This site on the bacterial toxin Doc poses a mixed chemical problem: its helices put hydrophobic side chains right beside arginines, so a binder has to cover greasy surface without stranding buried charges. The structures and binding effects here are all computed rather than measured, and may be mistaken.

Target: MTEPRRLTSEEVRVAHERQLVRFGGPPGLRDENALESALARPVNRWRYEEADLASLAAAYAFGLARNHAFVDGNKRIAFVAMMLFLRLNGARFAPDQAQATAIILGLAAGEIDEAGLTRWIRDNWPA

Starting antibody Fv: VH: EVQLVQSGAEVKKPGASVKVSCKASGYTSTNQISHWVRQAPGQGLEWIGYINTYNGKTTYRRKFQGRVTMTADTSTSTVYMELSSLRSEDTAVYYCAREGHDPFYPYIQYWGQGTLVTVSS VL: DVQVTQSPSSLSASVGDRVTITCRSSQSLRYPYLLPSLSWYLHKPGKAPQLLIYEEFIRASGVPDRFSGSGSGTDFTLTISSLQPEDFATYYCQQMNLYSATFGQGTKVEIK

Structure prediction before any mutation:
């Protein structure tokens, strides 16, 4: 496939600000290099591995959740980034709201690995 | 169930101020945004702005900047919208509204019953 | 300021008709810096507005499947596949982003 539209650092920071506006939490980017590393993960996957939009979206989420680039809201921005990536690349991804909440909680708890997240995205792909 | 109950209708003279209240019950979402929207007679819906009910931060539509003040009282689950320097074109039904539960997609789901504010000489 | 414009401003239709309402944004809603979303509302006199569609295409809970949304870039469409008696109302599109929300001027759907 053609290289998907990437998320930029600025786009992720603005999306993170929106989450804080809606849901609260202290602001701040704690580690800029951790953010850039998280955003490089899906780019590297596309370049060196077999990838689809679901696996690249999961790579965004897992990198952001793991790297803890922000003072707060890392689990939320992980989920938001994957949703934004899918939307920007033409997927009309609209999972059940209760399942989406469970995914955010599972990412925070370390109960969902990247392969599991990829599978969940594929299982909830729009018809 | 979620209910947003607004204060009663008001009649005001030009130049006065009005303060409309909105009390929430049954709202369990962690989303902290409360919106205000109005509809003048024969007109469409018009967004005024929002307040974050936890930290009090506001965003107002530019045309209302300087005339609108939104506040929140978390102890009573009540938000307020005050509009000053009233004019006849401010005659409208004023709605408070809150966003739904989606963790990503924003939308307004819950609406108060509306408060008619009439501005006449 | 982002503006959204609906077309038509009113229409007359019969029960069973397919109805299409369009909404055009003055700025593309695909630019993620603003985190834009587009929603559709139904409004009847004496009642509060009711959410039908959010994020261009997602039906709100309890909304019948005869309502659907679509669109791209600056052009968006609400479709009612088979108009029912309870669907005679005024319909609004709404754009929302991080800093603002804007309603269209409304489309009144009347019985023919």
């Amino acid at each position: 496939m053609t290289e998907p539209r990437r998320l930029t650092s600025e786009e992720v920071r603005v999306a993170h600000e929106r989450q804080l506006v809606r849901f609260g939490g202290p602001p701040g980017l704690r580690d800029e290099n951790a953010l850039e590393s998280a955003l490089a993960r899906p780019v590297n996957r596309w370049r060196y591995e077999e990838a689809d939009l679901a696996s690249l979206a999961a790579a965004y989420a897992f990198g952001l959740a793991r790297n803890h680039a922000f003072v707060d809201g890392n689990k939320r921005i992980a989920f938001v980034a994957m949703m934004l990536f899918l939307r920007l690349n033409g997927a009309r991804f609209a999972p059940d709201q209760a399942q989406a909440t469970a995914i955010i909680l599972g990412l925070a708890a370390g109960e969902i690995d990247e392969a599991g997240l990829t599978r969940w995205i594929r299982d909830n792909w729009p018809a | 169930e979620v209910q947003l109950v607004q204060s009663g209708a008001e009649v005001k003279k030009p130049g006065a101020s009005v303060k409309v209240s909105c009390k929430a019950s049954g709202y369990t979402s962690t989303n902290q945004i409360s919106h205000w929207v109005r509809q003048a007679p024969g007109q469409g819906l018009e967004w005024i702005g929002y307040i974050n009910t936890y930290n009090g931060k506001t965003t107002y539509r530019r045309k209302f900047q300087g005339r609108v003040t939104m506040t929140a009282d978390t102890s009573t689950s009540t938000v307020y919208m005050e509009l000053s320097s009233l004019r006849s074109e401010d005659t409208a039904v004023y709605y408070c509204a809150r966003e739904g539960h989606d963790p990503f997609y924003p939308y307004i789901q819950y609406w108060g019953q509306g408060t008619l504010v009439t501005v006449s000489s | 300021d982002v503006q959204v414009t609906q077309s038509p401003s009113s229409l007359s239709a019969s029960v069973g008709d397919r109805v299409t309402i369009t909404c055009r944004s003055s700025q593309s809603l695909r630019y993620p810096y603003l985190l834009p979303s587009l929603s559709w509302y139904l409004h009847k006199p004496g009642k509060a507005p009711q959410l039908l569609i959010y994020e261009e295409f997602i039906r709100a809970s309890g909304v019948p499947d005869r309502f659907s949304g679509s669109g791209s870039g600056t052009d968006f469409t609400l479709t009612i596949s088979s108009l029912q008696p309870e669907d005679f109302a005024t319909y609004y599109c709404q754009q929302m982003n991080l800093y603002s929300a804007t309603f269209g001027q409304g489309t009144k759907v009347e019985i023919k």

Numbering is sequential along each chain, and residues without a chain label are Doc's. At the start, heavy-chain F104 lies against F79, V80, M83 and L84, while heavy-chain E99 pairs with R22. Each step changes the parent, meaning the best design so far.

## Step 1

Heavy-chain Q32N/D102Y/Y105L with light-chain F57P is expected to weaken binding greatly. In the parent, heavy-chain Q32, D102 and Y105 hydrogen-bond to Doc, and light-chain F57 rests on R92. The variant cannot be placed reliably, so losing those contacts is only a possible cause.

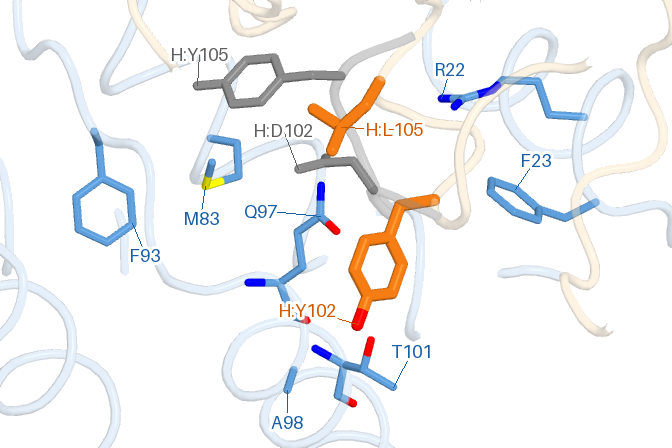
Heavy-chain D102Y/Y105L overlaid on the parent's pose near R22, M83 and Q97, with old side chains gray, new ones orange and target residues blue. Each close-up shows one of several predicted models, with close polar atoms joined by dashes; a bond that most other predictions lack is treated as absent in the text.

## Step 2

Heavy-chain P103Y with light-chain N97D/L98A is predicted to be highly beneficial, and becomes the parent. The proline touches only I104, whereas the tyrosine also reaches K75 and R76. The small alanine gives up E17 but adds R22, which the new aspartate grazes. An aromatic ring and an acid plausibly suit these basic surroundings, but the pose shifts and no change is isolated.

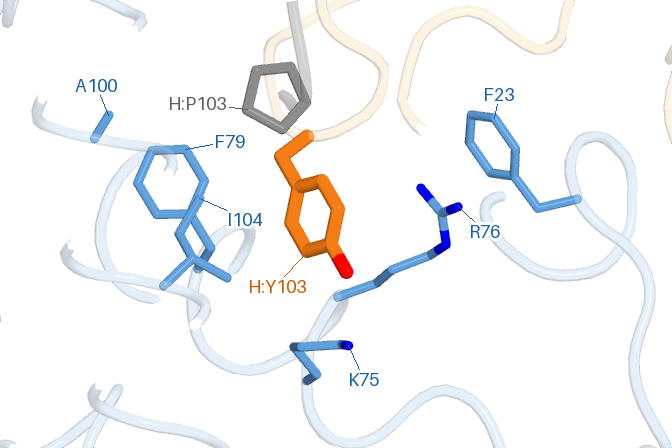
Heavy-chain P103Y with K75, R76, F79 and I104.

## Step 3

The light-chain L34Q/Y54S/E55V/A98I variant shows much poorer predicted binding. The glutamine loses most of the leucine's packing on R18, and the isoleucine drops V21 while gaining a backbone hydrogen bond to R22. Its extra bulk may contribute to a shifted pose in which heavy-chain Y103 leaves K75.

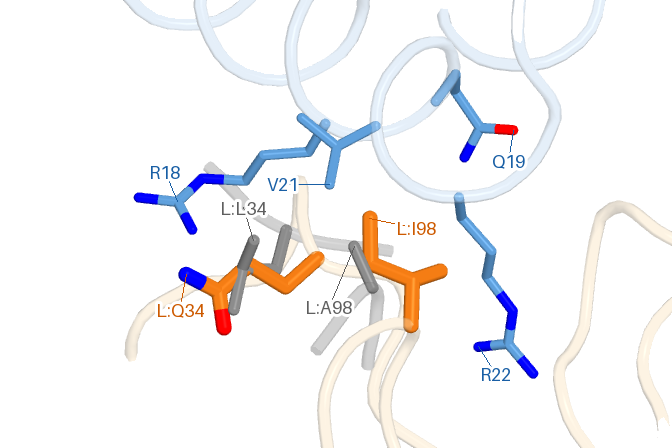
Light-chain L34Q/A98I with R18, V21 and R22.

## Step 4

All told, heavy-chain D102N/Y103L/P106E with light-chain Y33K is modelled to bind more weakly. The leucine meets T101 in place of K75, R76 and I104, the asparagine leaves F23, and the lysine gives up E11. A new salt bridge from the glutamate to R22 apparently cannot repay that lost packing.

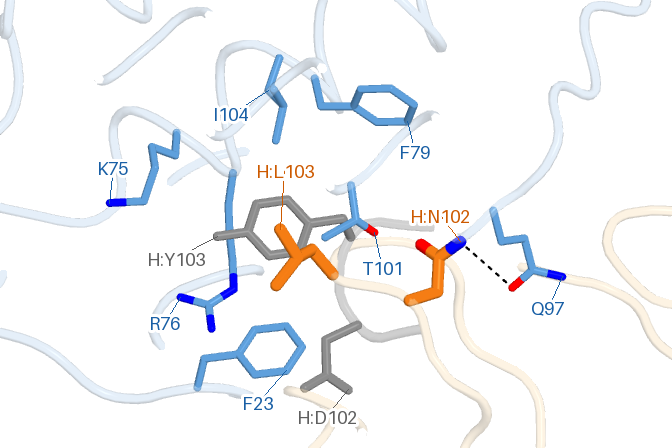
Heavy-chain D102N/Y103L with F23, R76, Q97 and T101.

## Step 5

Heavy-chain K57D/Y105L/P106D with light-chain P36Y is expected to weaken binding sharply. It removes a lysine that hydrogen-bonds to the V21 backbone, a tyrosine lying on M83, and prolines that may hold their loops in shape. Without a dependable pose, the cause stays open.

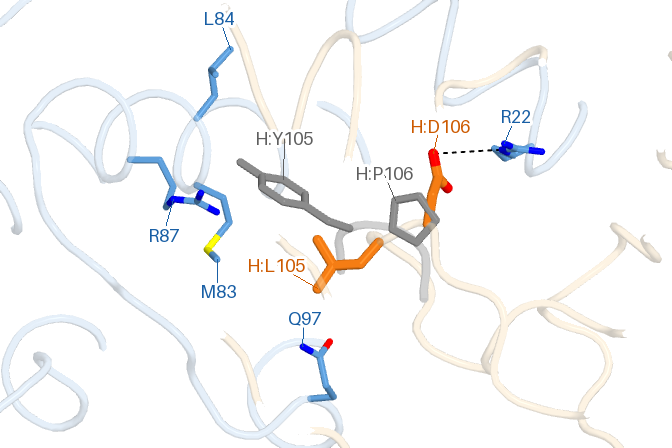
Heavy-chain Y105L/P106D with R22, M83 and R87.

## Step 6

Heavy-chain I33D/K57I with light-chain Y33Q/I58A is predicted to be very detrimental. In the parent, heavy-chain I33 covers R22 and F23, light-chain Y33 meets E11, and light-chain I58 meets A94. Smaller or more polar replacements probably sacrifice that packing, though the variant's pose is too uncertain to tell.

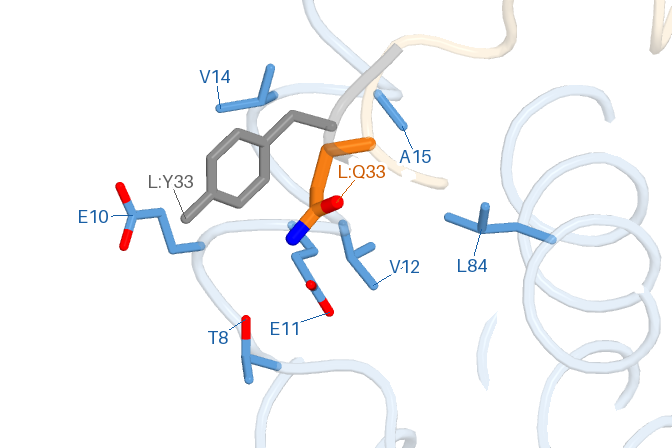
Light-chain Y33Q overlaid on the parent's pose near E10, E11 and V14.

## Step 7

Heavy-chain Q32Y/Y105L with light-chain Y31R shows far poorer computed binding. The leucine touches L84 instead of M83, and the arginine gains a backbone hydrogen bond to R5. However, the pose moves, costing heavy-chain contacts with F23 and K75, which may outweigh the gains.

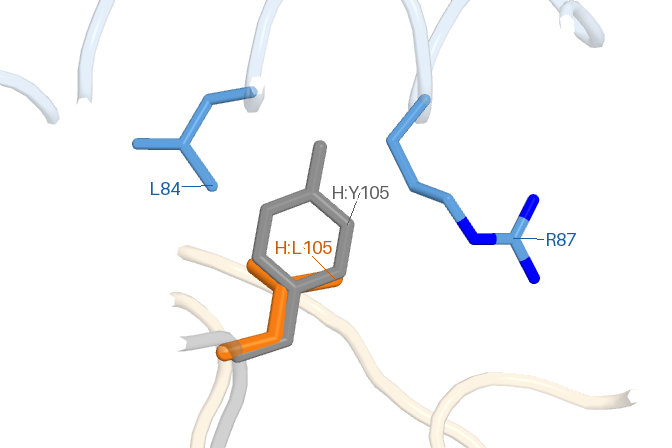
Heavy-chain Y105L near L84 and R87, with the parent overlaid on the new pose.

## Step 8

Heavy-chain Q32Y/D102N/F104W is modelled to bind more weakly. The tryptophan keeps the phenylalanine's F79 and Q97 contacts but exchanges P95 and A100 for M83, while the asparagine trades F23 for Q97. The larger ring may fit less well, although it is not tested alone.

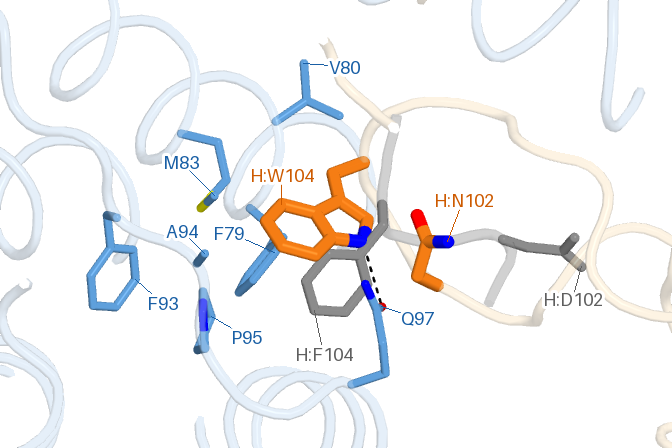
Heavy-chain D102N/F104W with F79, M83, P95 and Q97.

## Step 9

Heavy-chain Y50W/N52D/D102E is expected to weaken binding greatly. Heavy-chain N52 hydrogen-bonds to the R22 backbone, and aspartate loses that bond, presumably because it lacks the amide donor. The glutamate only skims F23, and the pose shifts.

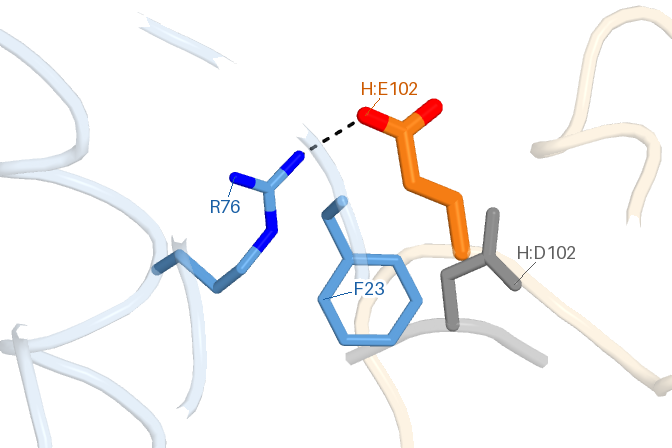
Heavy-chain D102E with F23 and R76.

## Step 10

Heavy-chain D102N/Y105L with light-chain R30Y/Y31R is predicted to be beneficial, and is carried forward. The asparagine sits against Q97 rather than F23, the leucine releases M83, and neither light-chain position holds a contact. Meanwhile heavy-chain F104 moves from Q97 and A100 onto V80 and M83, perhaps a better hydrophobic seat. Both heavy-chain changes also occur in losing variants, so context seems to matter.

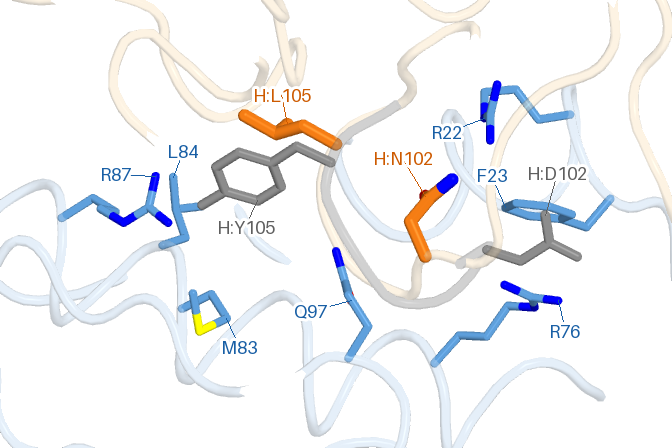
Heavy-chain D102N/Y105L with F23, M83 and Q97.

## Step 11

Heavy-chain N102D/Y103P with light-chain D97N/A98L shows much poorer predicted binding. These reversions remove the tyrosine lying across R76, F79 and T101 and the aspartate now paired with R18, and restore bulk beside V21. No reliable pose emerges, but the result supports the step 2 changes as a group.

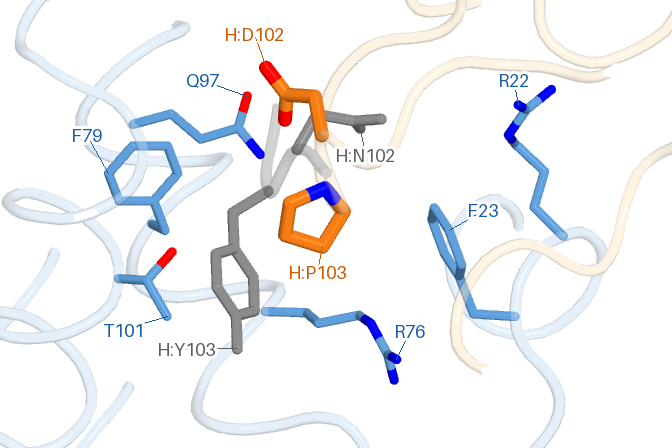
Heavy-chain N102D/Y103P with R76, F79, Q97 and T101.

## Step 12

Light-chain L29N/Y30R/E56A is modelled to bind about as well as the parent, which is kept. None of these positions has a lasting contact with Doc before or after, which probably explains the tolerance.

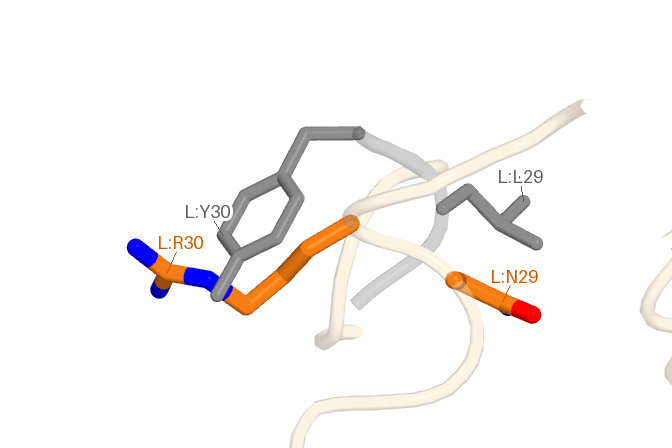
Light-chain L29N/Y30R, with no target residue near enough to draw.

## Step 13

Heavy-chain N31I/N52Q/E99W is expected to weaken binding severely. The parent holds R22 through a salt bridge from heavy-chain E99 and a bond to its backbone from heavy-chain N52. Tryptophan removes the charge and the longer glutamine may misplace the amide, though there is no trustworthy pose to check.

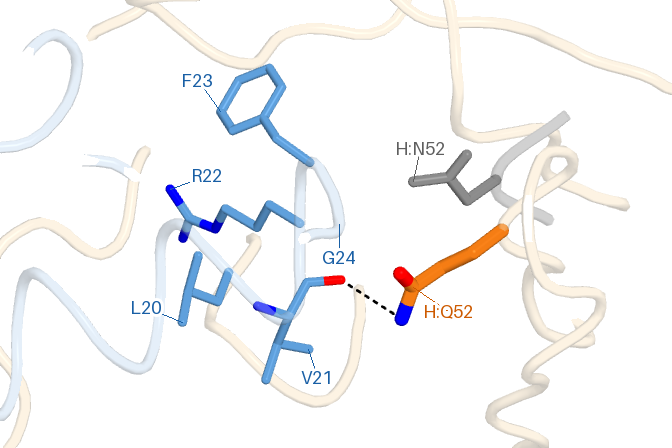
Heavy-chain N52Q with V21, R22 and F23.

## Step 14

Heavy-chain Y103H with light-chain Y33R/L35E/Y99H is predicted to be strongly detrimental. The heavy-chain histidine merely brushes R76 and loses F79 and T101. On the light chain, the arginine abandons E11 and V14, the glutamate gives up A15, Q19 and V80, and the histidine loses R18. Widespread loss of packing is the likely cost.

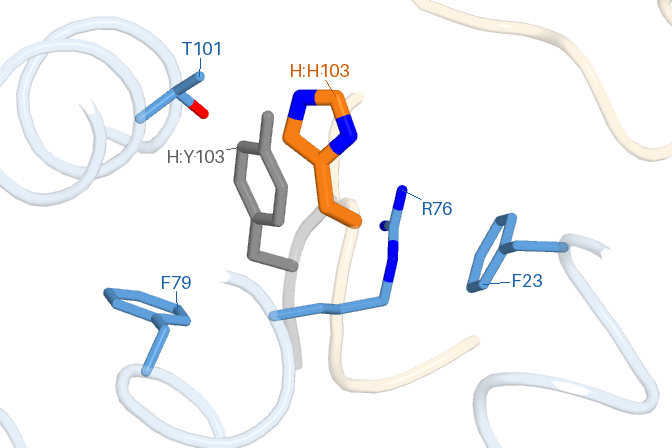
Heavy-chain Y103H with R76, F79 and T101.

## Step 15

Heavy-chain H101D with light-chain E55Y/F57W shows poorer computed binding. The tryptophan adds hydrogen bonds to the R92 and F93 backbone, but the histidine's bond to T101 and the glutamate's salt bridge with R87 disappear. The pose also shifts, pulling heavy-chain F104 off V80 and M83, which may add to the penalty.

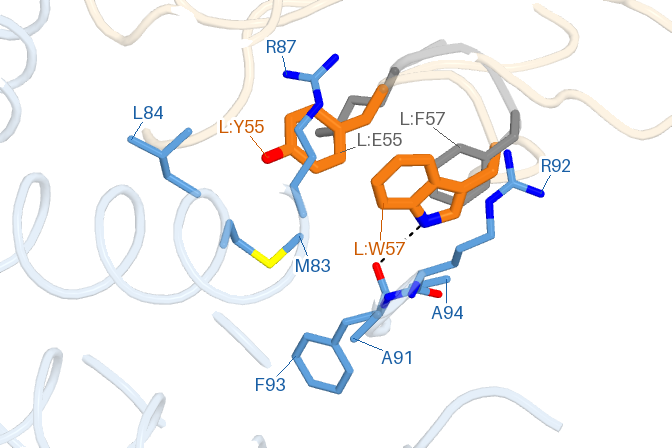
Light-chain E55Y/F57W with M83, R87, R92 and F93.

## Step 16

All told, heavy-chain Y50E with light-chain Y33H/L34E is modelled to bind far more weakly. The heavy-chain glutamate pairs with R22 and the light-chain one with R18, while the histidine trades E11 for R18. Both arginines already have acidic partners in the parent, so more may add little. The pose moves too, separating heavy-chain Y103 from F79 and heavy-chain F104 from V80.

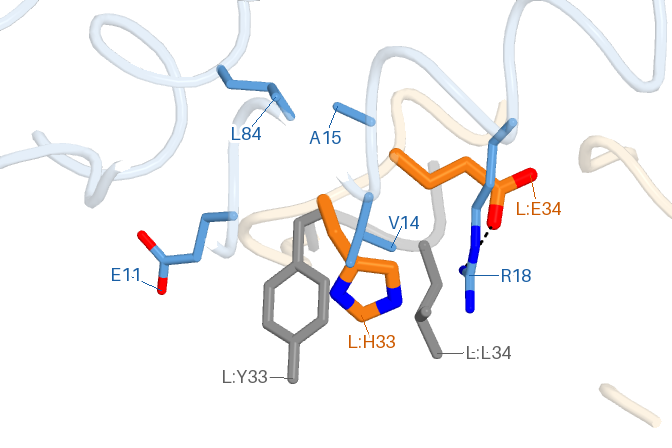
Light-chain Y33H/L34E with E11, V14 and R18.

## The resulting design

The best design carries heavy-chain D102N/P103Y/Y105L and light-chain R30Y/Y31R/N97D/L98A, from steps 2 and 10. It is predicted to bind far better than the start, with a confidently modelled interface.

Final Fv: VH: EVQLVQSGAEVKKPGASVKVSCKASGYTSTNQISHWVRQAPGQGLEWIGYINTYNGKTTYRRKFQGRVTMTADTSTSTVYMELSSLRSEDTAVYYCAREGHNYFLPYIQYWGQGTLVTVSS VL: DVQVTQSPSSLSASVGDRVTITCRSSQSLYRPYLLPSLSWYLHKPGKAPQLLIYEEFIRASGVPDRFSGSGSGTDFTLTISSLQPEDFATYYCQQMDAYSATFGQGTKVEIK

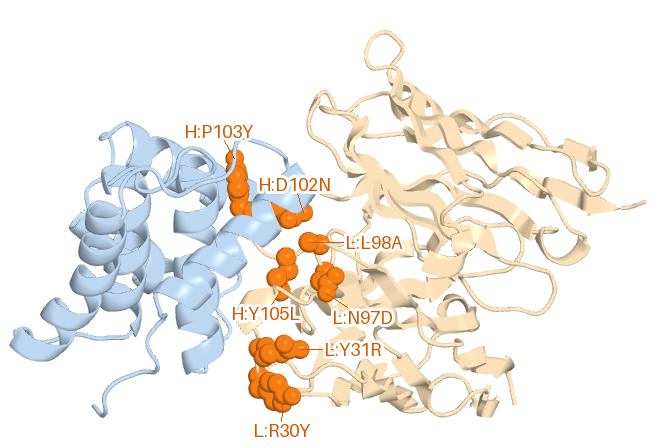
The final complex, with Doc pale blue, the binder pale orange and side chains that differ from the start as orange spheres.

The predictions favor an aromatic core, with heavy-chain Y103 across R76, F79 and T101, and heavy-chain F104 on V80, M83 and L84. Light-chain Y33, L34, L35 and Y99 extend the packing along the helix bearing R18, with a small alanine at light-chain position 98. Around this, they favor an acid for each of the central arginines: heavy-chain E99 for R22, light-chain D97 for R18 and light-chain E55 for R87. Heavy-chain N52 and H101 supply hydrogen bonds to the R22 backbone and T101.

Because the changes come in groups, these assignments are inferences. On that footing, avoid resizing the core aromatics, putting charges in place of packing residues, or adding salt bridges at the expense of hydrophobic contact.